# Minibinder design review: DUF4313 domain-containing protein

The target is a DUF4313 domain-containing protein from *Candidatus* Borkfalkia.

Target sequence: MISVRFFLKEGYPVSCELKDGENVFFGGVTAQGEFFCEKGVPYPEMMLRALVNKCMDGRIPVLFARDEWGVDLARFGFEREGGKYACPRERLRLPHDCEKAP

Starting binder: VYFVREKLNSDNFRELLEYAFEYSKKKGGEYKFWLFNIERKPSKEFLKKVEKTIKELKKKYGVPLKIALLYFEED

Predicted complex (target, then binder):
Amino acid sequence: MISVRFFLKEGYPVSCELKDGENVFFGGVTAQGEFFCEKGVPYPEMMLRALVNKCMDGRIPVLFARDEWGVDLARFGFEREGGKYACPRERLRLPHDCEKAP
Amino acid sequence: VYFVREKLNSDNFRELLEYAFEYSKKKGGEYKFWLFNIERKPSKEFLKKVEKTIKELKKKYGVPLKIALLYFEED
């Protein structure tokens, strides 16, 4: 079973850890609003979705992400602006591919 | 990766888990990764029930889903 735990860390509006068995990987959102994760995280989309969900109800007005996540960021509301992606908080979304979602 | 926004609890966890297995089975075993929102850290007793249910559903549907639990632990 995998877990994504959110916690408080000084200097970081959002901090989380993805735990897969004994392996732990960190991620979050910087004070400047940039999504980040530890290099080598095995499930980057799981972490991304957890961060997007947290930020949708947060107070950071604009979120950013570098083109390093290996995920189609446009599906989550981001738009490319030069060397990275940006998304106003109100545009963030969690895409579902299921025919029926509960 | 699917993210189920409905909060998973003692009243609905079997329904939500079975939905995930049924959906994955219908899609030929695609959509192997499911993220469920548990607002707070789960108890040992609840985790045992969830793990037991996952084992039962894996046997019933024959698909190898990976289940992730999302929670917030303040302070």
């Amino acid at each position: 079973m995998i877990s994504v735990r959110f916690f408080l860390k000084e200097g970081y509006p959002v901090s989380c850890e993805l735990k897969d068995g004994e392996n732990v990987f960190f991620g979050g959102v910087t004070a400047q609003g940039e999504f980040f994760c530890e290099k080598g995280v095995p499930y980057p989309e799981m972490m991304l979705r957890a961060l997007v969900n947290k930020c949708m109800d947060g107070r950071i007005p604009v979120l950013f992400a570098r083109d390093e996540w290996g995920v189609d960021l446009a599906r989550f509301g981001f738009e490319r602006e030069g060397g990275k992606y940006a998304c106003p908080r109100e545009r963030l979304r969690l895409p579902h591919d299921c025919e029926k979602a509960p | 990766v699917y993210f189920v926004r409905e909060k998973l609890n003692s009243d609905n966890f079997r329904e939500l888990l079975e939905y995930a297995f049924e959906y994955s089975k219908k899609k030929g075993g695609e959509y192997k990764f499911w993220l469920f929102n548990i607002e707070r850290k789960p108890s040992k007793e609840f985790l045992k029930k969830v793990e037991k249910t996952i084992k039962e559903l894996k046997k019933k549907y024959g698909v190898p889903l990976k289940i992730a639990l999302l929670y917030f632990e303040e302070d």

All structures and binding effects here are model predictions, and experiments might show otherwise.

## Y2H

Y2H leaves predicted binding unchanged. In the binder's first strand, tyrosine lies against target D97 and C98, while histidine keeps only C98. Binder L35 also loses target A50. Neither lost contact appears essential, and the starting design remains the parent.

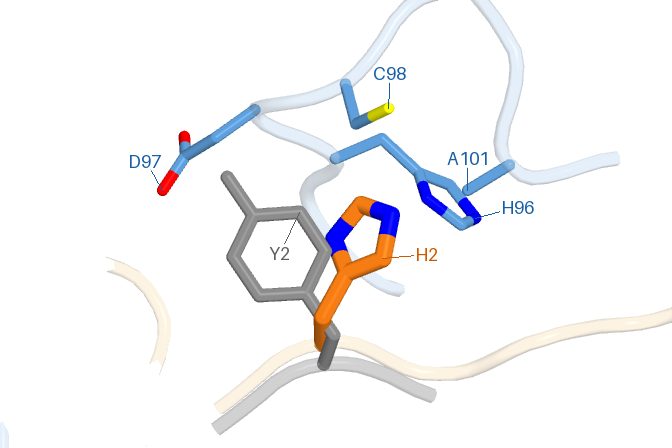
Y2H beside target H96, D97 and C98, with the old side chain gray, the new one orange and target residues blue. Each close-up shows one of several predicted models, with close polar atoms joined by dashes; the text follows the consensus of the predictions, so the two can differ.

## E73D

E73D improves predicted binding and becomes the parent. Both acids, in the third strand, form a salt bridge with target R5 and a backbone hydrogen bond with target F6. Elsewhere, binder L35 shifts from target A50 to M46, and binder I54 and F72 gain target M1 and F7, respectively. The shorter side chain may let the strand settle more favorably.

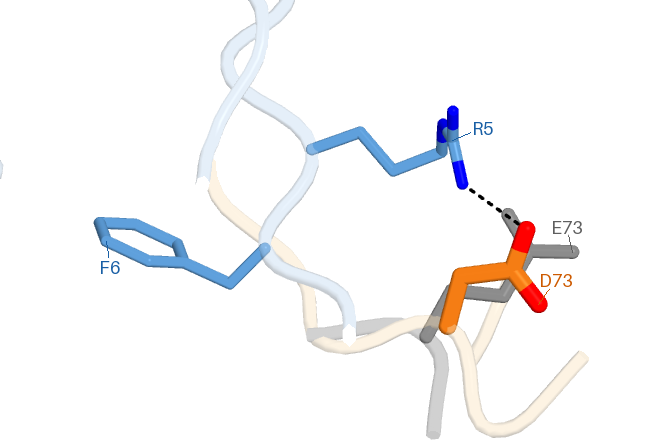
E73D with target R5 and F6.

## I67T

I67T is predicted to be damaging. The third-strand backbone bond to target I2 survives and binder E74 gains target L8, so the contacts do not explain the loss. Polar threonine might support the binder's own core less well.

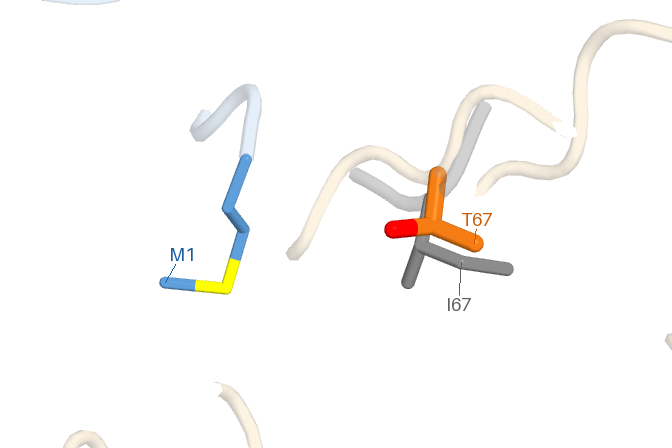
I67T near target M1.

## F33L

With F33L, predicted binding is reduced. Leucine still reaches target Y43 and M46 from the second strand, but the broader aromatic ring probably covers them better.

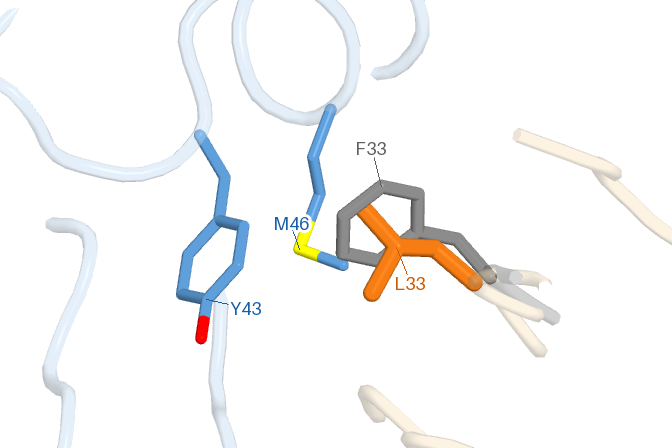
F33L with target Y43 and M46.

## F3Y

F3Y greatly reduces predicted binding. The parent's first-strand phenylalanine rests against target N53 and L94, whereas the variant cannot be placed reliably on the target. The added hydroxyl may lack room or a hydrogen-bond partner.

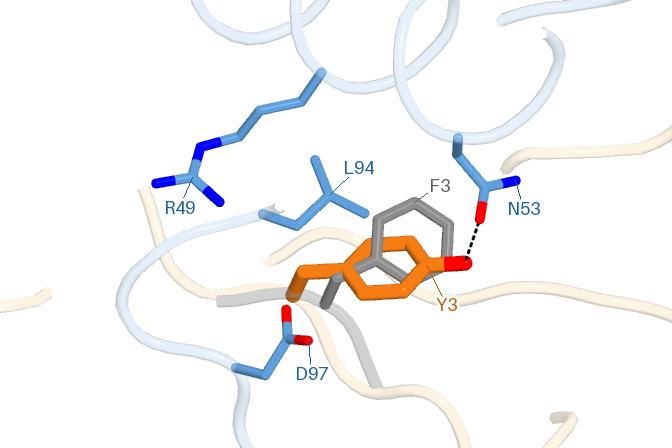
F3Y among target R49, N53, L94 and D97.

## Y71V

Y71V is predicted to be severely damaging, leaving no dependable bound structure. Binder Y71 pairs its backbone with target V4 and F6 and lays its ring against target R5. Valine generally suits strands, so losing the ring's packing is the likelier cause.

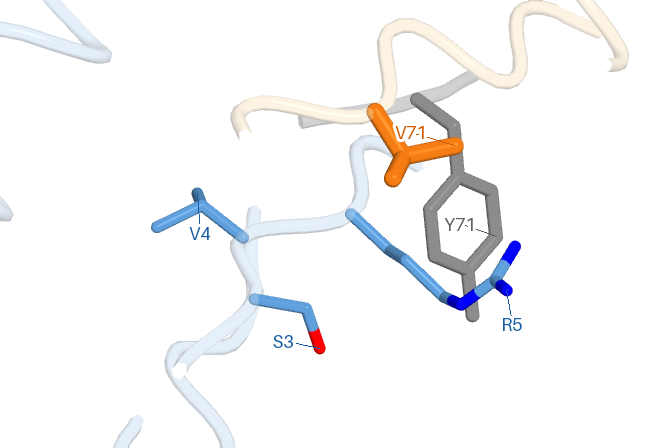
Y71V alongside target S3, V4 and R5.

## L35T

Predicted binding is reduced by L35T. The second-strand leucine sits against target M46, which threonine only grazes. A regained backbone hydrogen bond from binder V1 to target R49 apparently cannot offset the lost hydrophobic contact.

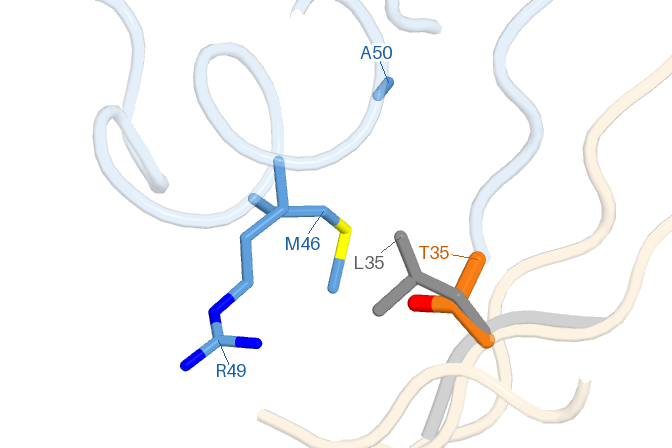
L35T near target M46, R49 and A50.

## F3R+L69R

F3R+L69R sharply reduces predicted binding, and no convincing complex emerges. In the parent, F3 meets target N53 and L94, while L69 touches target M1 and pairs with the target backbone at I2 and V4. Burying charge at either site could be costly, but the effects cannot be separated.

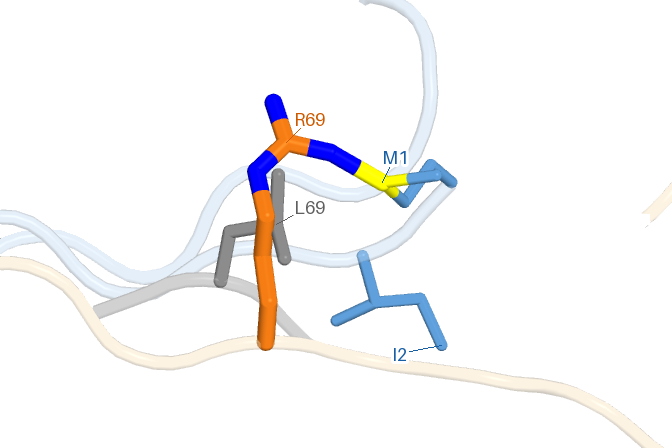
L69R beside target M1 and I2.

## F33I+K66Y

Together, F33I+K66Y are predicted to be highly damaging, and the binder's placement becomes uncertain. Both original residues contact target Y43, with binder F33 also covering target M46 and binder K66 reaching target I2. Reshaping two neighbors of one tyrosine may spoil the fit, though either change could be responsible.

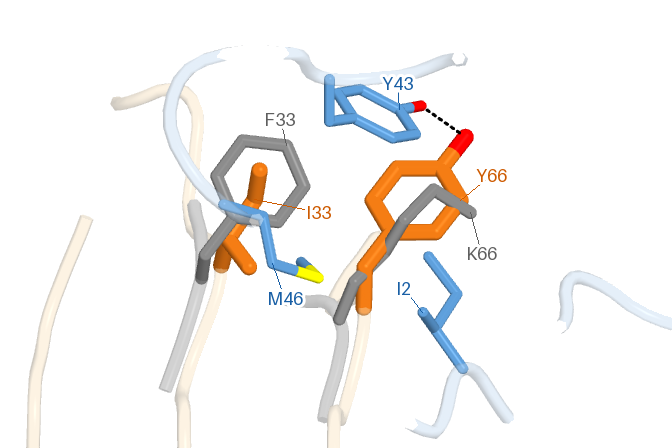
F33I+K66Y around target I2, Y43 and M46.

## A68W

A68W leaves predicted binding greatly reduced, with no trustworthy docked arrangement. Alanine tucks against target I2 and M46 from within the paired third strand. Tryptophan probably cannot fit without forcing the strands apart.

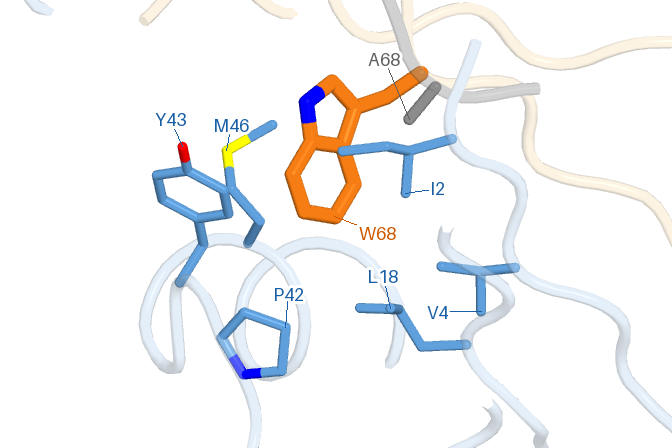
A68W amid target I2, V4, Y43 and M46.

## Y2W

Y2W is predicted to be tolerated. Tryptophan retains this parent's contacts with target H96 and C98 and adds D97. The extra surface brings no evident benefit, so the parent keeps tyrosine.

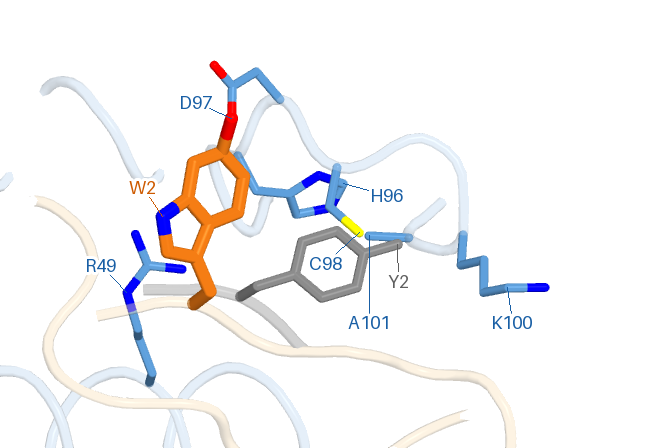
Y2W with target H96, D97 and C98.

## F72V

F72V reduces predicted binding. The third-strand phenylalanine spans target F6, F7 and L8, whereas valine merely brushes target F6 and K54. Binder V1 regains its backbone bond to target R49. Lost packing plausibly accounts for the decline, at least in this parent.

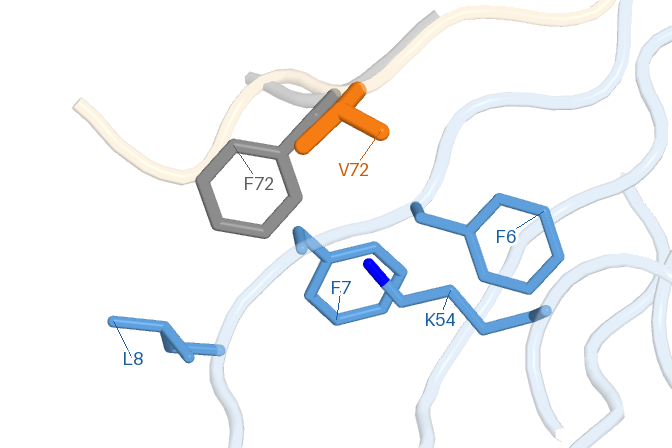
F72V near target F6, F7, L8 and K54.

## Y31E+F33A

Y31E+F33A is predicted to be damaging. Binder loop position 31 loses target D97, and alanine at 33 gives up target Y43 and scarcely reaches M46. Lost aromatic packing would agree with F33L, although glutamate near an aspartate may also contribute.

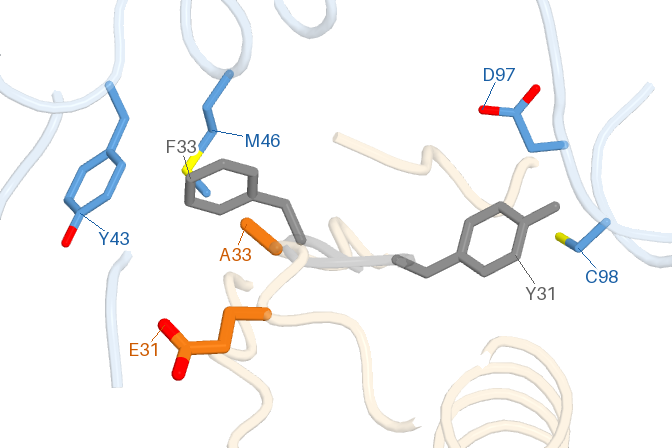
Y31E+F33A with target Y43, M46, D97 and C98.

## V1N+E6K

V1N+E6K is predicted to be advantageous, and both changes enter the parent. Valine leaned on target R49; asparagine instead hydrogen-bonds to target E45 and, through a backbone bond, H96. In a binder loop, K6 bonds to the backbone of target P102, which glutamate hardly touched; positive charge may suit that chain end.

Binder F3 also gains backbone pairing with target H96 and C98, and binder R5 meets target D97. The target's tail seems better secured, but neither change can be credited alone.

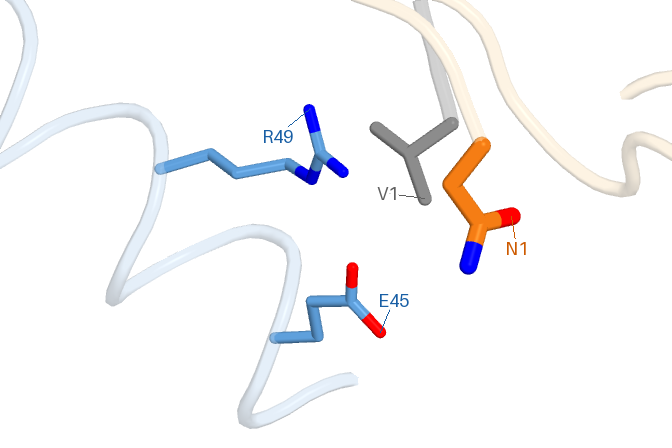
V1N beside target E45 and R49.

## L35I+F72S

Predicted binding is unchanged with L35I+F72S, which is not carried forward. Isoleucine preserves contact with target M46 and R49, while serine trades packing on target F6, F7 and L8 for glancing contact with F6 and K54. Binder N1 loses packing on target E45, and binder F3 loses both backbone bonds to the tail. These losses leave the neutral result unexplained, but a ring at binder position 72 is evidently not always required.

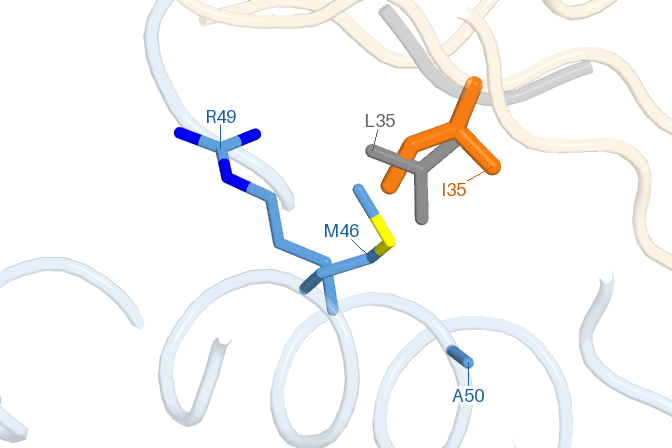
L35I with target M46, R49 and A50.

## N1V+L16F

N1V+L16F reduces predicted binding. Valine touches target E45 and R49 and makes a backbone bond to R49, but forfeits the bonds to target E45 and H96. In the first helix, phenylalanine keeps target P102 and loses A101. Among other shifts, binder R5 loses its salt bridge to target D97. This fits a useful role for binder N1 without isolating it.

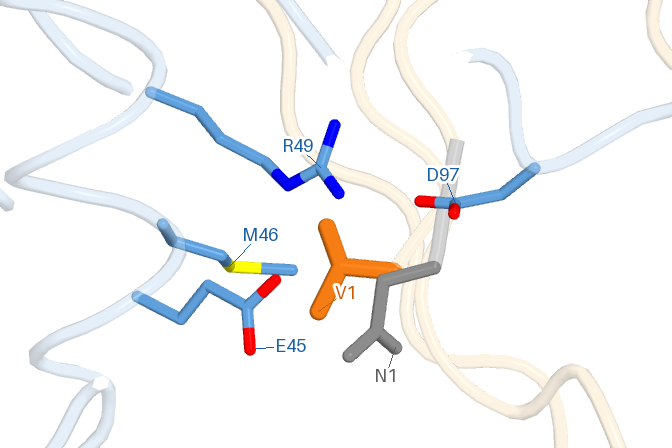
N1V among target E45, M46, R49 and D97.

## Y23E+E74P

With Y23E+E74P, predicted binding is improved, and both changes are kept. Binder helix position 23 has no persistent target contact before or after. In the closing loop, E74 had none either, while proline lightly touches target R5, F6 and F7.

Binder D73 gains a backbone bond to target R5, although some contacts with target H96 and D97 disappear. Proline may steady the strand's end, but its share of the gain is unknown.

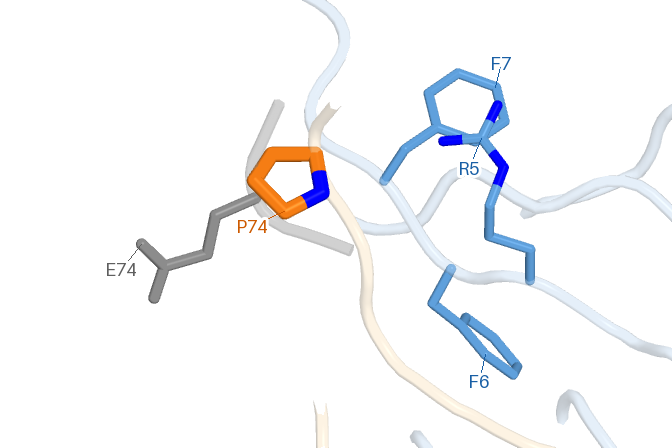
E74P near target R5, F6 and F7.

## D11G+L70A

D11G+L70A is predicted to be damaging. Binder L70 reaches target V4 and A50 from the third strand; alanine only skims V4. Hydrogen bonds from binder N37 to target N53 and binder I67 to target I2 vanish, despite new packing elsewhere. A cavity is plausible, though glycine at 11, with no lasting target contact, could also loosen its loop.

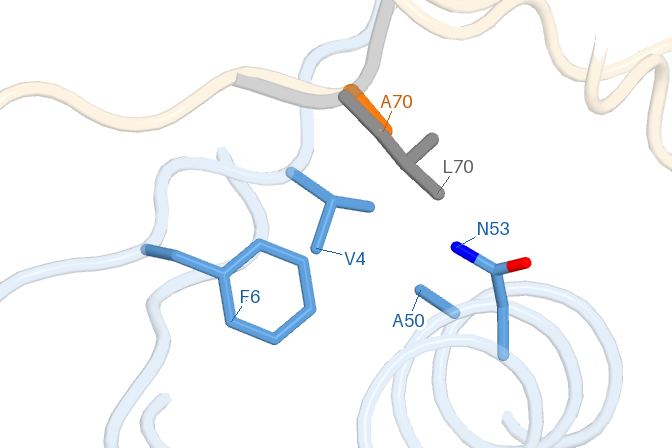
L70A with target V4, F6, A50 and N53.

## V1N+E6K+Y23E+E73D+E74P

The best design carries these five changes, and its predicted binding is greatly improved over the start.

Final binder: NYFVRKKLNSDNFRELLEYAFEESKKKGGEYKFWLFNIERKPSKEFLKKVEKTIKELKKKYGVPLKIALLYFDPD

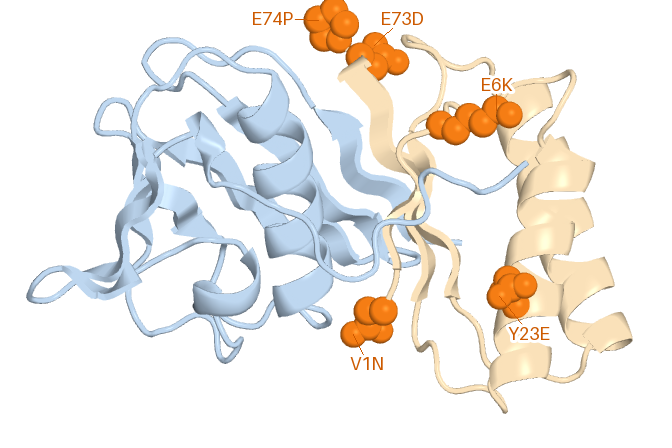
The final complex, with the target pale blue, the binder pale orange and side chains that differ from the start as orange spheres.

The predictions favor a binder strand, residues 67–73, paired with the target backbone at I2, V4 and F6. Along it they prefer isoleucine at 67, a small residue at 68, an aromatic at 71 against target R5, and aspartate over glutamate at 73. Binder leucines 69 and 70 look worth keeping, though each was changed only in a pair. Phenylalanine beats valine at 72, yet serine is tolerated alongside L35I.

Against the target helix, the models favor binder F3 near target N53, with binder F33 and a hydrophobic residue at 35 over target M46. At the edges, they favor V1N+E6K and Y23E+E74P as pairs, while binder position 2 accepts different rings.

The changes to avoid are those with the largest predicted losses: a hydroxyl added to binder F3, bulk at 68, valine at 71, and the combinations F3R+L69R and F33I+K66Y.